Scientist: The target is peptidase S24 from a Holosporales bacterium, possibly just one domain: MSDQNTPLFQSILSSSFVTKTGADSHQALDLNKLLMPHPITTFFVRVQSDAMICDNINKEDILIVDKSLTPKHNDIIIAILDGEQLVRRLIKEKDHIFLSSNGGKDLRPIEEDSDFSVWGVVTYIIHKVSS

The starting binder is a nanobody, numbered sequentially rather than by an antibody scheme: QVQLVETGGGLVQTGGSLRLSCKASGRINEDYHMGWFRQAPGKERDFVAKISGSGEDTTYADSVKGRFTISRDNASNMVYLLMNNLKPEDTAVYYCAAHTIYQMRFTDPNNIPYWGQGTQVTVSS

Folding the sequences together gives this model.
């Protein structure tokens, strides 16, 4: 266990993650390939609310959202509910849908007659730590 | 591509029974509510019955409650409508319908994304 700490950390920070400008400018798009495997259906959404702070989604974070994905239990999604766009955790119990926020303190069941849709599935959270 | 194909329609006498079947293909699975609508001549398409993706919850129009039974078999991707004690007013084209659990209400036909071609049920006196 201890003899793998350094190699794992260095592998995560390897030059394969760092985009090289100049001779390898096409490889500068590796983040694009990693983050946007379906670029036509991928969108960026800026978080406007603190409702999901307990799920490590802060106000002003950038969410990478893929509209082509079918949501699964525990996915973070962009939901449209009664005309409002919301960032929520999807809770699926068989065919019953709940939207979770505030660390699970707010668990809202979705009735079948609700004006509800999943707009897209959040695949990444981009959090800027320094300006 | 999603496709819904209905079978089992036909001519039956008042008081008789029919069972309609709907084979779903493509992306239709347990994450879809499924159901039946019908359209009588000169009338709009009306809700008949729906069954939840898991098969555990069913809803019926008042006019068919107690006479019709909806069921589904997710292993074979089949949905059934057993129609007992048929009446002349049940005469219509019956349509299979599907709607994902992640979007839109099922009972509003204008919001249903997937429809079958329909099967005629005629109830004679």
């Amino acid at each position: 266990m201890s003899d793998q700490n350094t190699p794992l950390f260095q592998s995560i920070l390897s030059s394969s993650f760092v985009t090289k400008t100049g001779a390898d400018s096409h490889q500068a798009l590796d983040l694009n390939k990693l983050l946007m495997p379906h670029p036509i259906t991928t969108f960026f959404v800026r978080v406007q609310s603190d409702a999901m702070i307990c799920d490590n989604i802060n106000k002003e974070d950038i969410l990478i959202v893929d509209k082509s994905l079918t949501p699964k239990h525990n996915d973070i999604i962009i939901a449209i509910l009664d005309g409002e766009q919301l960032v929520r955790r999807l809770i699926k119990e068989k065919d019953h849908i709940f939207l979770s926020s505030n660390g699970g303190k707010d668990l809202r069941p979705i009735e079948e007659d609700s004006d509800f849709s999943v707009w897209g599935v959040v695949t990444y959270i981009i959090h800027k730590v320094s300006s | 591509q999603v496709q819904l194909v209905e079978t089992g329609g036909g001519l039956v006498q008042t008081g008789g029974s029919l069972r309609l079947s709907c084979k779903a293909s493509g992306r239709i699975n347990e994450d879809y509510h499924m159901g039946w609508f019908r359209q009588a001549p000169g009338k709009e398409r009306d809700f008949v019955a729906k069954i939840s993706g898991s098969g555990e919850d069913t809803t019926y129009a008042d006019s068919v409650k107690g006479r019709f039974t909806i069921s589904r078999d997710n292993a074979s991707n089949m949905v059934y409508l057993l129609m007992n004690n048929l009446k002349p007013e049940d005469t219509a084209v019956y349509y299979c319908a599907a709607h994902t659990i992640y979007q839109m209400r099922f009972t509003d036909p204008n919001n249903i994304p997937y429809w079958g071609q329909g099967t005629q049920v005629t109830v004679s006196s």

Where is the site?

Colleague: It spans target strand residues Leu90, Lys92, His96, Ile97 and Phe116 to Val118, plus loop residues Thr70, Pro71, Lys94, Asp95 and Ile110 to Asp115. Every structure and outcome here is predicted, not measured. The starting nanobody, which has no reliable pose, is our template until a variant beats it.

Scientist: Do S54K and E56D, in CDR2, weaken or strengthen the grip?

Colleague: They weaken the predicted grip. They add a positive charge and shorten an acid, but no dependable pose shows why that hurts.

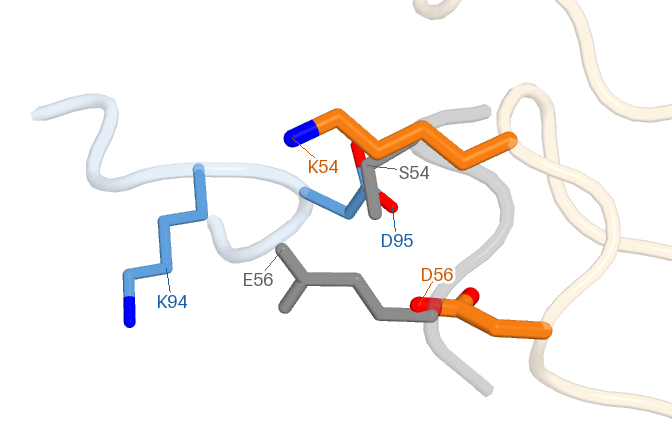
S54K and E56D with target Lys94 and Asp95, showing old side chains in gray, new in orange and target residues in blue. Dashes in these pictures mark polar contacts in a single prediction; the text follows the consensus of the predictions, so the two can differ.

Scientist: Does G53D in CDR2, with M104F in CDR3, make it stick better?

Colleague: No, predicted binding is worse. Losing glycine's flexibility could matter, but the placement remains uncertain.

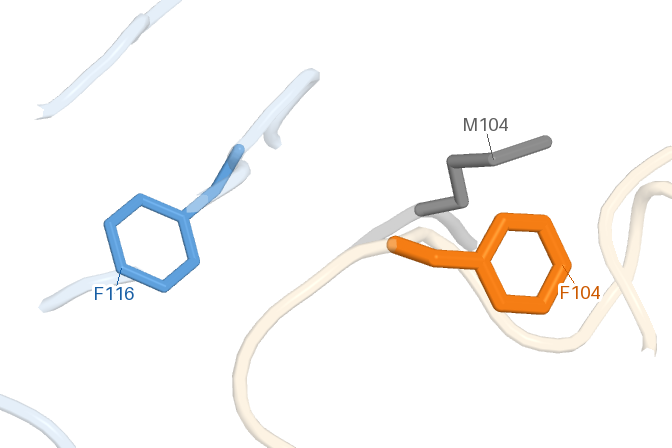
M104F with target Phe116.

Scientist: Will the K50R, S52R, Y102I, R105Y variant bind worse?

Colleague: Yes, it is expected to. Both CDR2 and CDR3 change, with no trustworthy contacts to explain the loss.

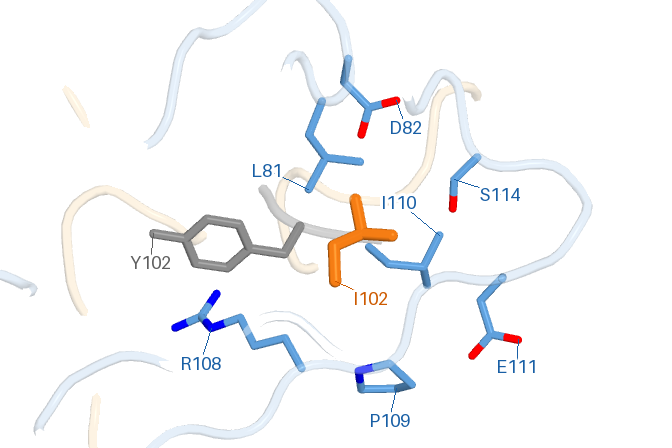
Y102I, with the old binder overlaid on the new pose, and target Leu81, Asp82, Arg108 to Glu111 and Ser114.

Scientist: Does Y102L alone at least match the template?

Colleague: No, its prediction falls short. Leucine in place of the aromatic ring still gives no settled pose.

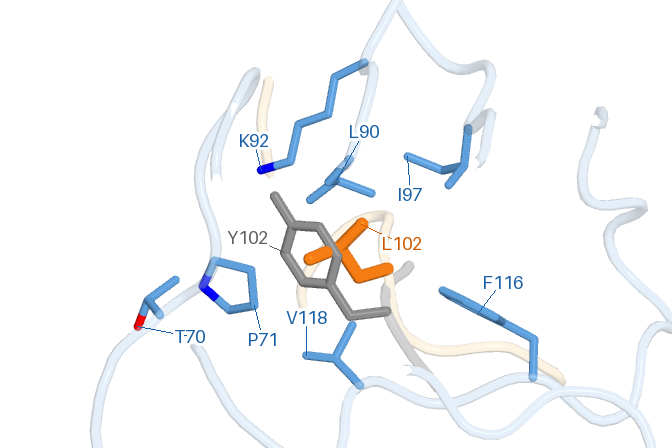
Y102L with target Pro71, Leu90, Ile97 and Val118.

Scientist: Would S52K, S54N, Y102V and M104Y loosen the hold?

Colleague: Yes, the modelled hold loosens. The docking stays unresolved, so no one edit can be blamed.

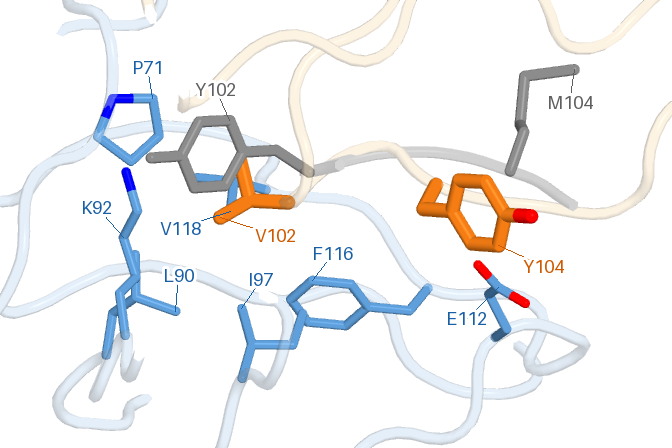
Y102V and M104Y with target Leu90, Ile97, Glu112 and Phe116.

Scientist: What do S54N and Y102N do to the interaction?

Colleague: They are predicted to loosen it. Two small amides bring no convincing pose either, and the starting design remains the template.

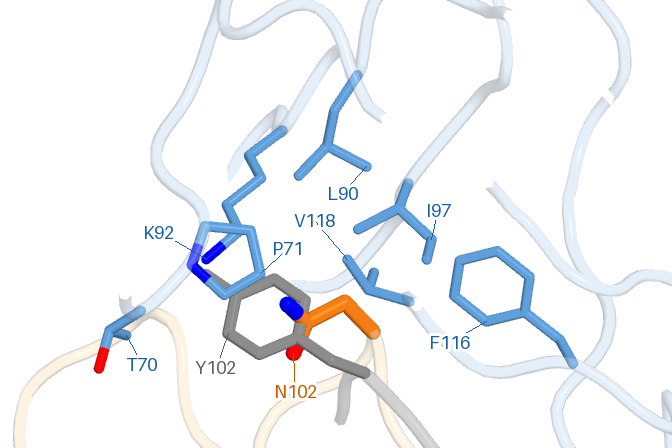
Y102N with target Pro71, Leu90, Ile97 and Val118.

Scientist: Is the grip weaker or stronger with Y102F and M104K?

Colleague: Stronger, by prediction, and a defined pose appears. Binder Phe102 nestles against target Pro71, Leu90, Lys92, Ile97 and Val118, a largely greasy patch. Binder Lys104 lies along target Ile110, Glu112 and Phe116, forming a salt bridge with Glu112. Their backbones hydrogen-bond to target Val118 and Phe116 respectively, much like paired strands. The edits share the credit, and this becomes the template.

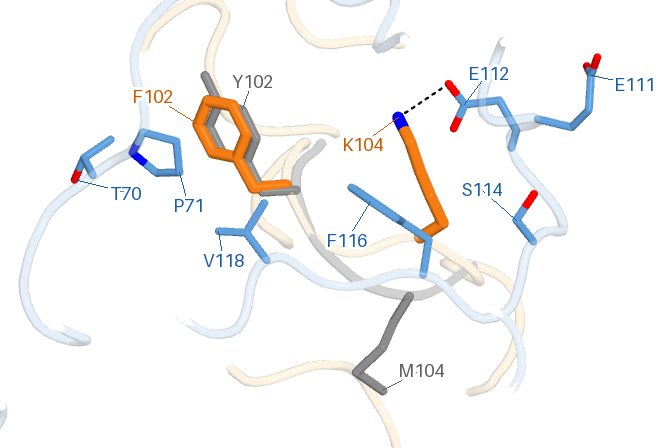
Y102F and M104K with target Pro71, Glu112, Phe116 and Val118.

Scientist: Does F102A improve binding?

Colleague: No, computed binding is far worse, and the defined pose disappears. A methyl group cannot cover the patch the ring occupied, suggesting that binder Phe102 is an anchor.

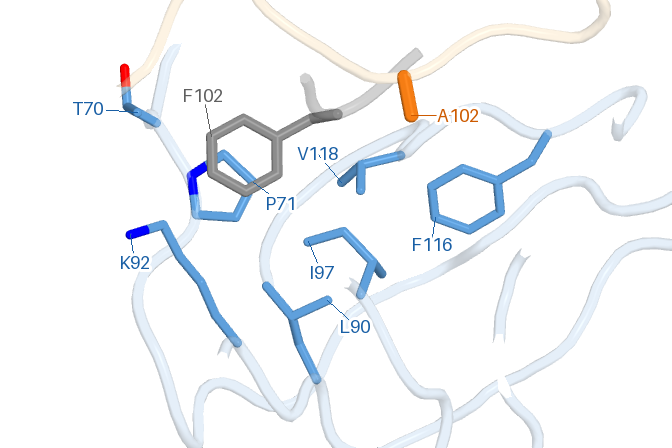
F102A, overlaid on the earlier design's pose, with target Pro71, Leu90, Ile97 and Val118.

Scientist: Will H99Q and I101M, in CDR3, bind worse?

Colleague: No, far better in the prediction. Binder position 99 makes no lasting contact either way, and Met101 meets target Lys92, Asp95 and Ile97, as isoleucine did. Binder Ser52 now touches target Asp95, while binder Arg105 trades its salt bridge with target Asp115 for packing on target Asp113 and a hydrogen bond to its backbone. Unbranched methionine may let the loop settle, though the contacts hardly explain so large a gain. Both edits carry forward.

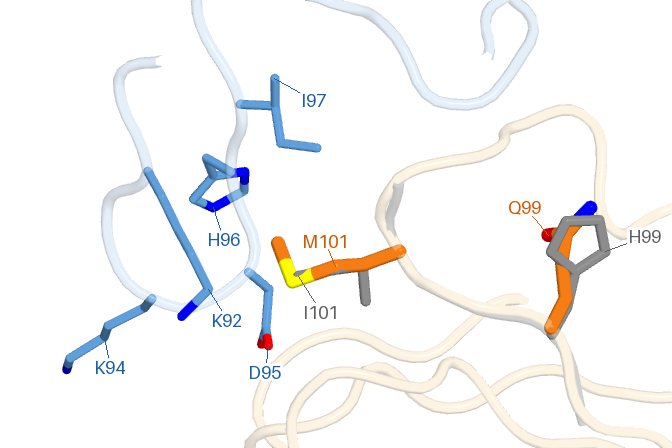
I101M and H99Q with target Lys92, Asp95 and Ile97.

Scientist: Does E56D, D57L, Q103R, P113D clear the template's bar?

Colleague: Yes, it is predicted to surpass it. Leu57 removes a binder charge near target Asp95, grazing that residue and His96. That may ease repulsion, although binder Asp56 now sits near Asp95 too. Asp56 keeps the salt bridge to target Lys94, whose packing passes to binder Ser54. Binder Arg103 rests on target Ser117, as glutamine did, and binder position 113 still has no stable contact. All four join the template.

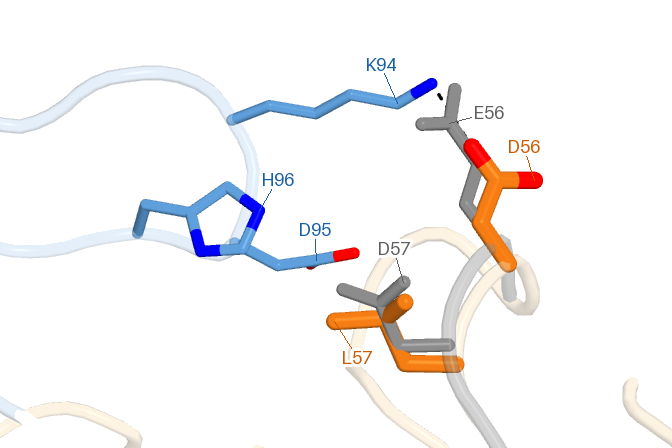
E56D and D57L with target Lys94, Asp95 and His96.

Scientist: Would E30D, M101I, F102Y and K104G loosen the hold?

Colleague: Yes, greatly, as modelled. Binder Gly104 keeps the backbone bond but loses lysine's packing and salt bridge. Binder Ile101 reaches only target Lys92, while Tyr102 hydrogen-bonds to target Pro71's backbone but no longer packs against Lys92. Position 30, in CDR1, stays out of contact. Lost side-chain contacts plausibly dominate.

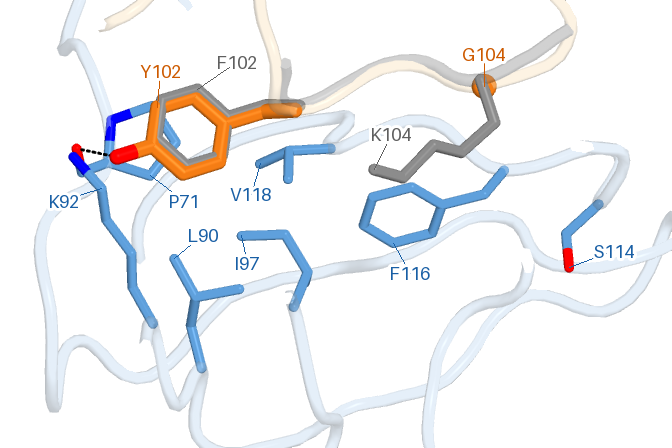
F102Y and K104G with target Pro71, Lys92, Ser114 and Phe116.

Scientist: What do F102W and R105K do?

Colleague: They loosen the predicted interaction sharply. Binder Trp102 keeps phenylalanine's partners, while Lys105 loses arginine's hydrogen bond to target Asp113's backbone and its contact with target Asp115. Either the larger ring or the missing guanidinium group could be responsible.

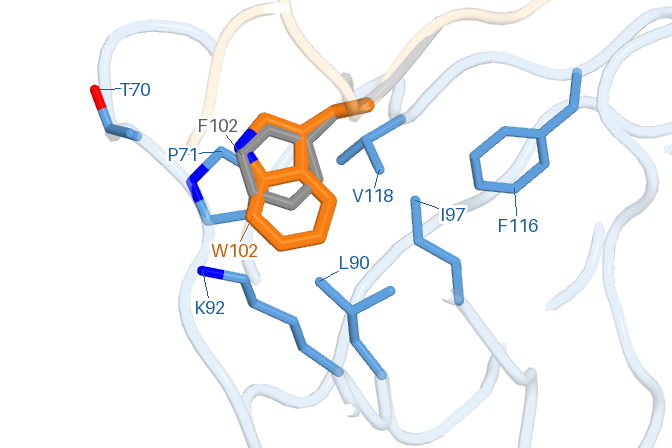
F102W with target Pro71, Leu90, Ile97 and Val118.

Scientist: Does H33A, in CDR1, weaken or strengthen the grip?

Colleague: It strengthens the computed grip. Histidine only brushed target Glu112, and alanine makes no persistent contact. Trimming it may relieve crowding, but the contacts do not establish that. This is the new template.

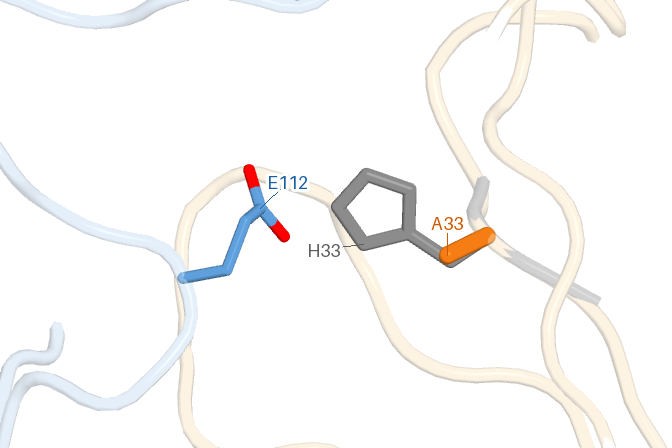
H33A with target Glu112.

Scientist: Do L57T, M101I, F102Y and K104Y help it stick?

Colleague: No, predicted binding is far worse. Binder Tyr104 packs broadly and hydrogen-bonds to target Ile97's backbone, but forfeits the salt bridge. Binder Tyr102 adds hydrogen bonds to target Pro71 and Lys92, while Ile101's packing fades and Thr57 loses touch. The new bonds apparently cannot offset the losses.

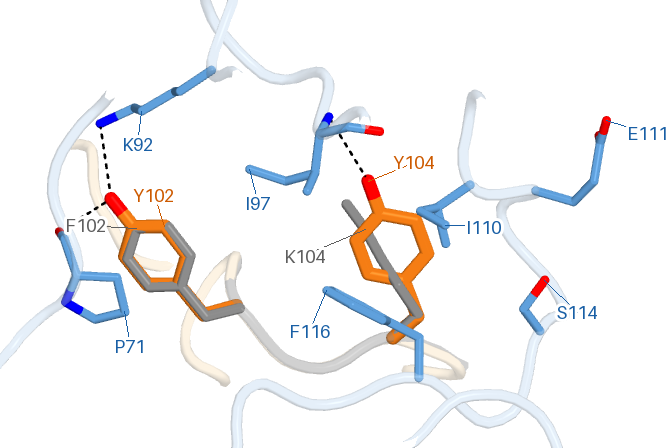
F102Y and K104Y with target Pro71, Lys92, Ile97 and Phe116.

Scientist: Will S52H and K104H bind worse?

Colleague: Yes, much worse, by prediction. Binder His52 swaps serine's hydrogen bond to target Asp95 for one to Glu112. Binder His104, probably neutral, bonds to target Glu111's backbone but loses the salt bridge, and binder Arg105 loses its backbone bond with target Glu112. Both sets of losses may contribute.

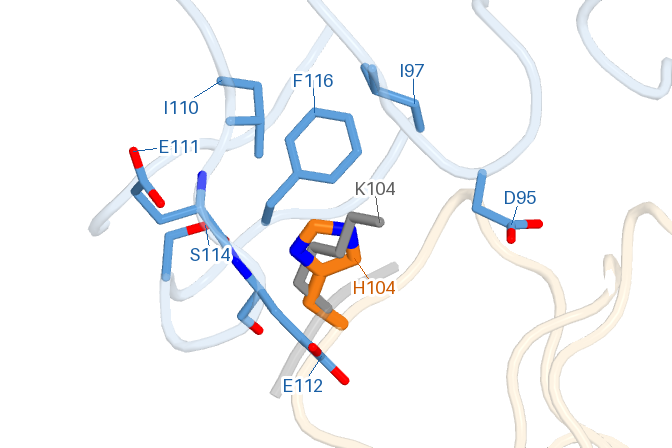
K104H with target Ile110, Glu111, Glu112 and Phe116.

Scientist: Which design is best overall?

Colleague: The one carrying H33A, E56D, D57L, H99Q, I101M, Y102F, Q103R, M104K and P113D, predicted to bind far better than the start: QVQLVETGGGLVQTGGSLRLSCKASGRINEDYAMGWFRQAPGKERDFVAKISGSGDLTTYADSVKGRFTISRDNASNMVYLLMNNLKPEDTAVYYCAAQTMFRKRFTDPNNIDYWGQGTQVTVSS

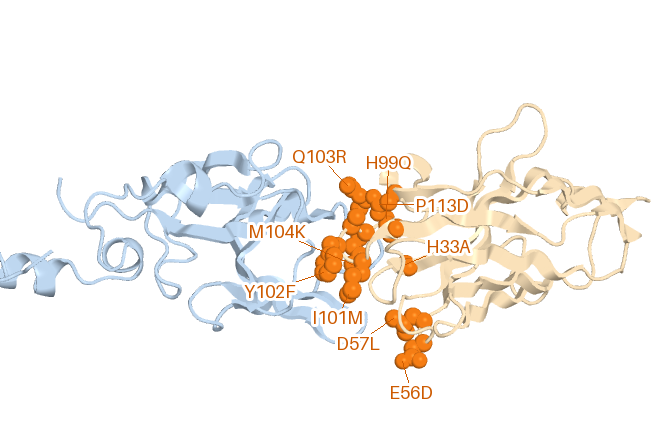
The final complex, target pale blue and binder pale orange, with side chains differing from the start as orange spheres.

Scientist: So what does this target want?

Colleague: The predictions favor a CDR3 that pairs its backbone with target Phe116 and Val118. Binder Phe102 covers the hydrophobic patch, flexible Met101 lies beside it, Lys104 reaches target Glu112, and Arg105 holds the acidic loop. Around these, binder Asp31, Lys50 and Asp56 form salt bridges with target Lys92, Glu112 and Lys94 respectively, while small CDR2 residues at 52 to 54 hydrogen-bond to target Asp95. Alanine is preferred to histidine at binder position 33.

The clearest thing to avoid is stripping the ring from binder position 102. Tyrosine or tryptophan there, uncharged residues at 104, isoleucine at 101 and lysine at 105 also look unfavorable, though that evidence comes only from combined edits.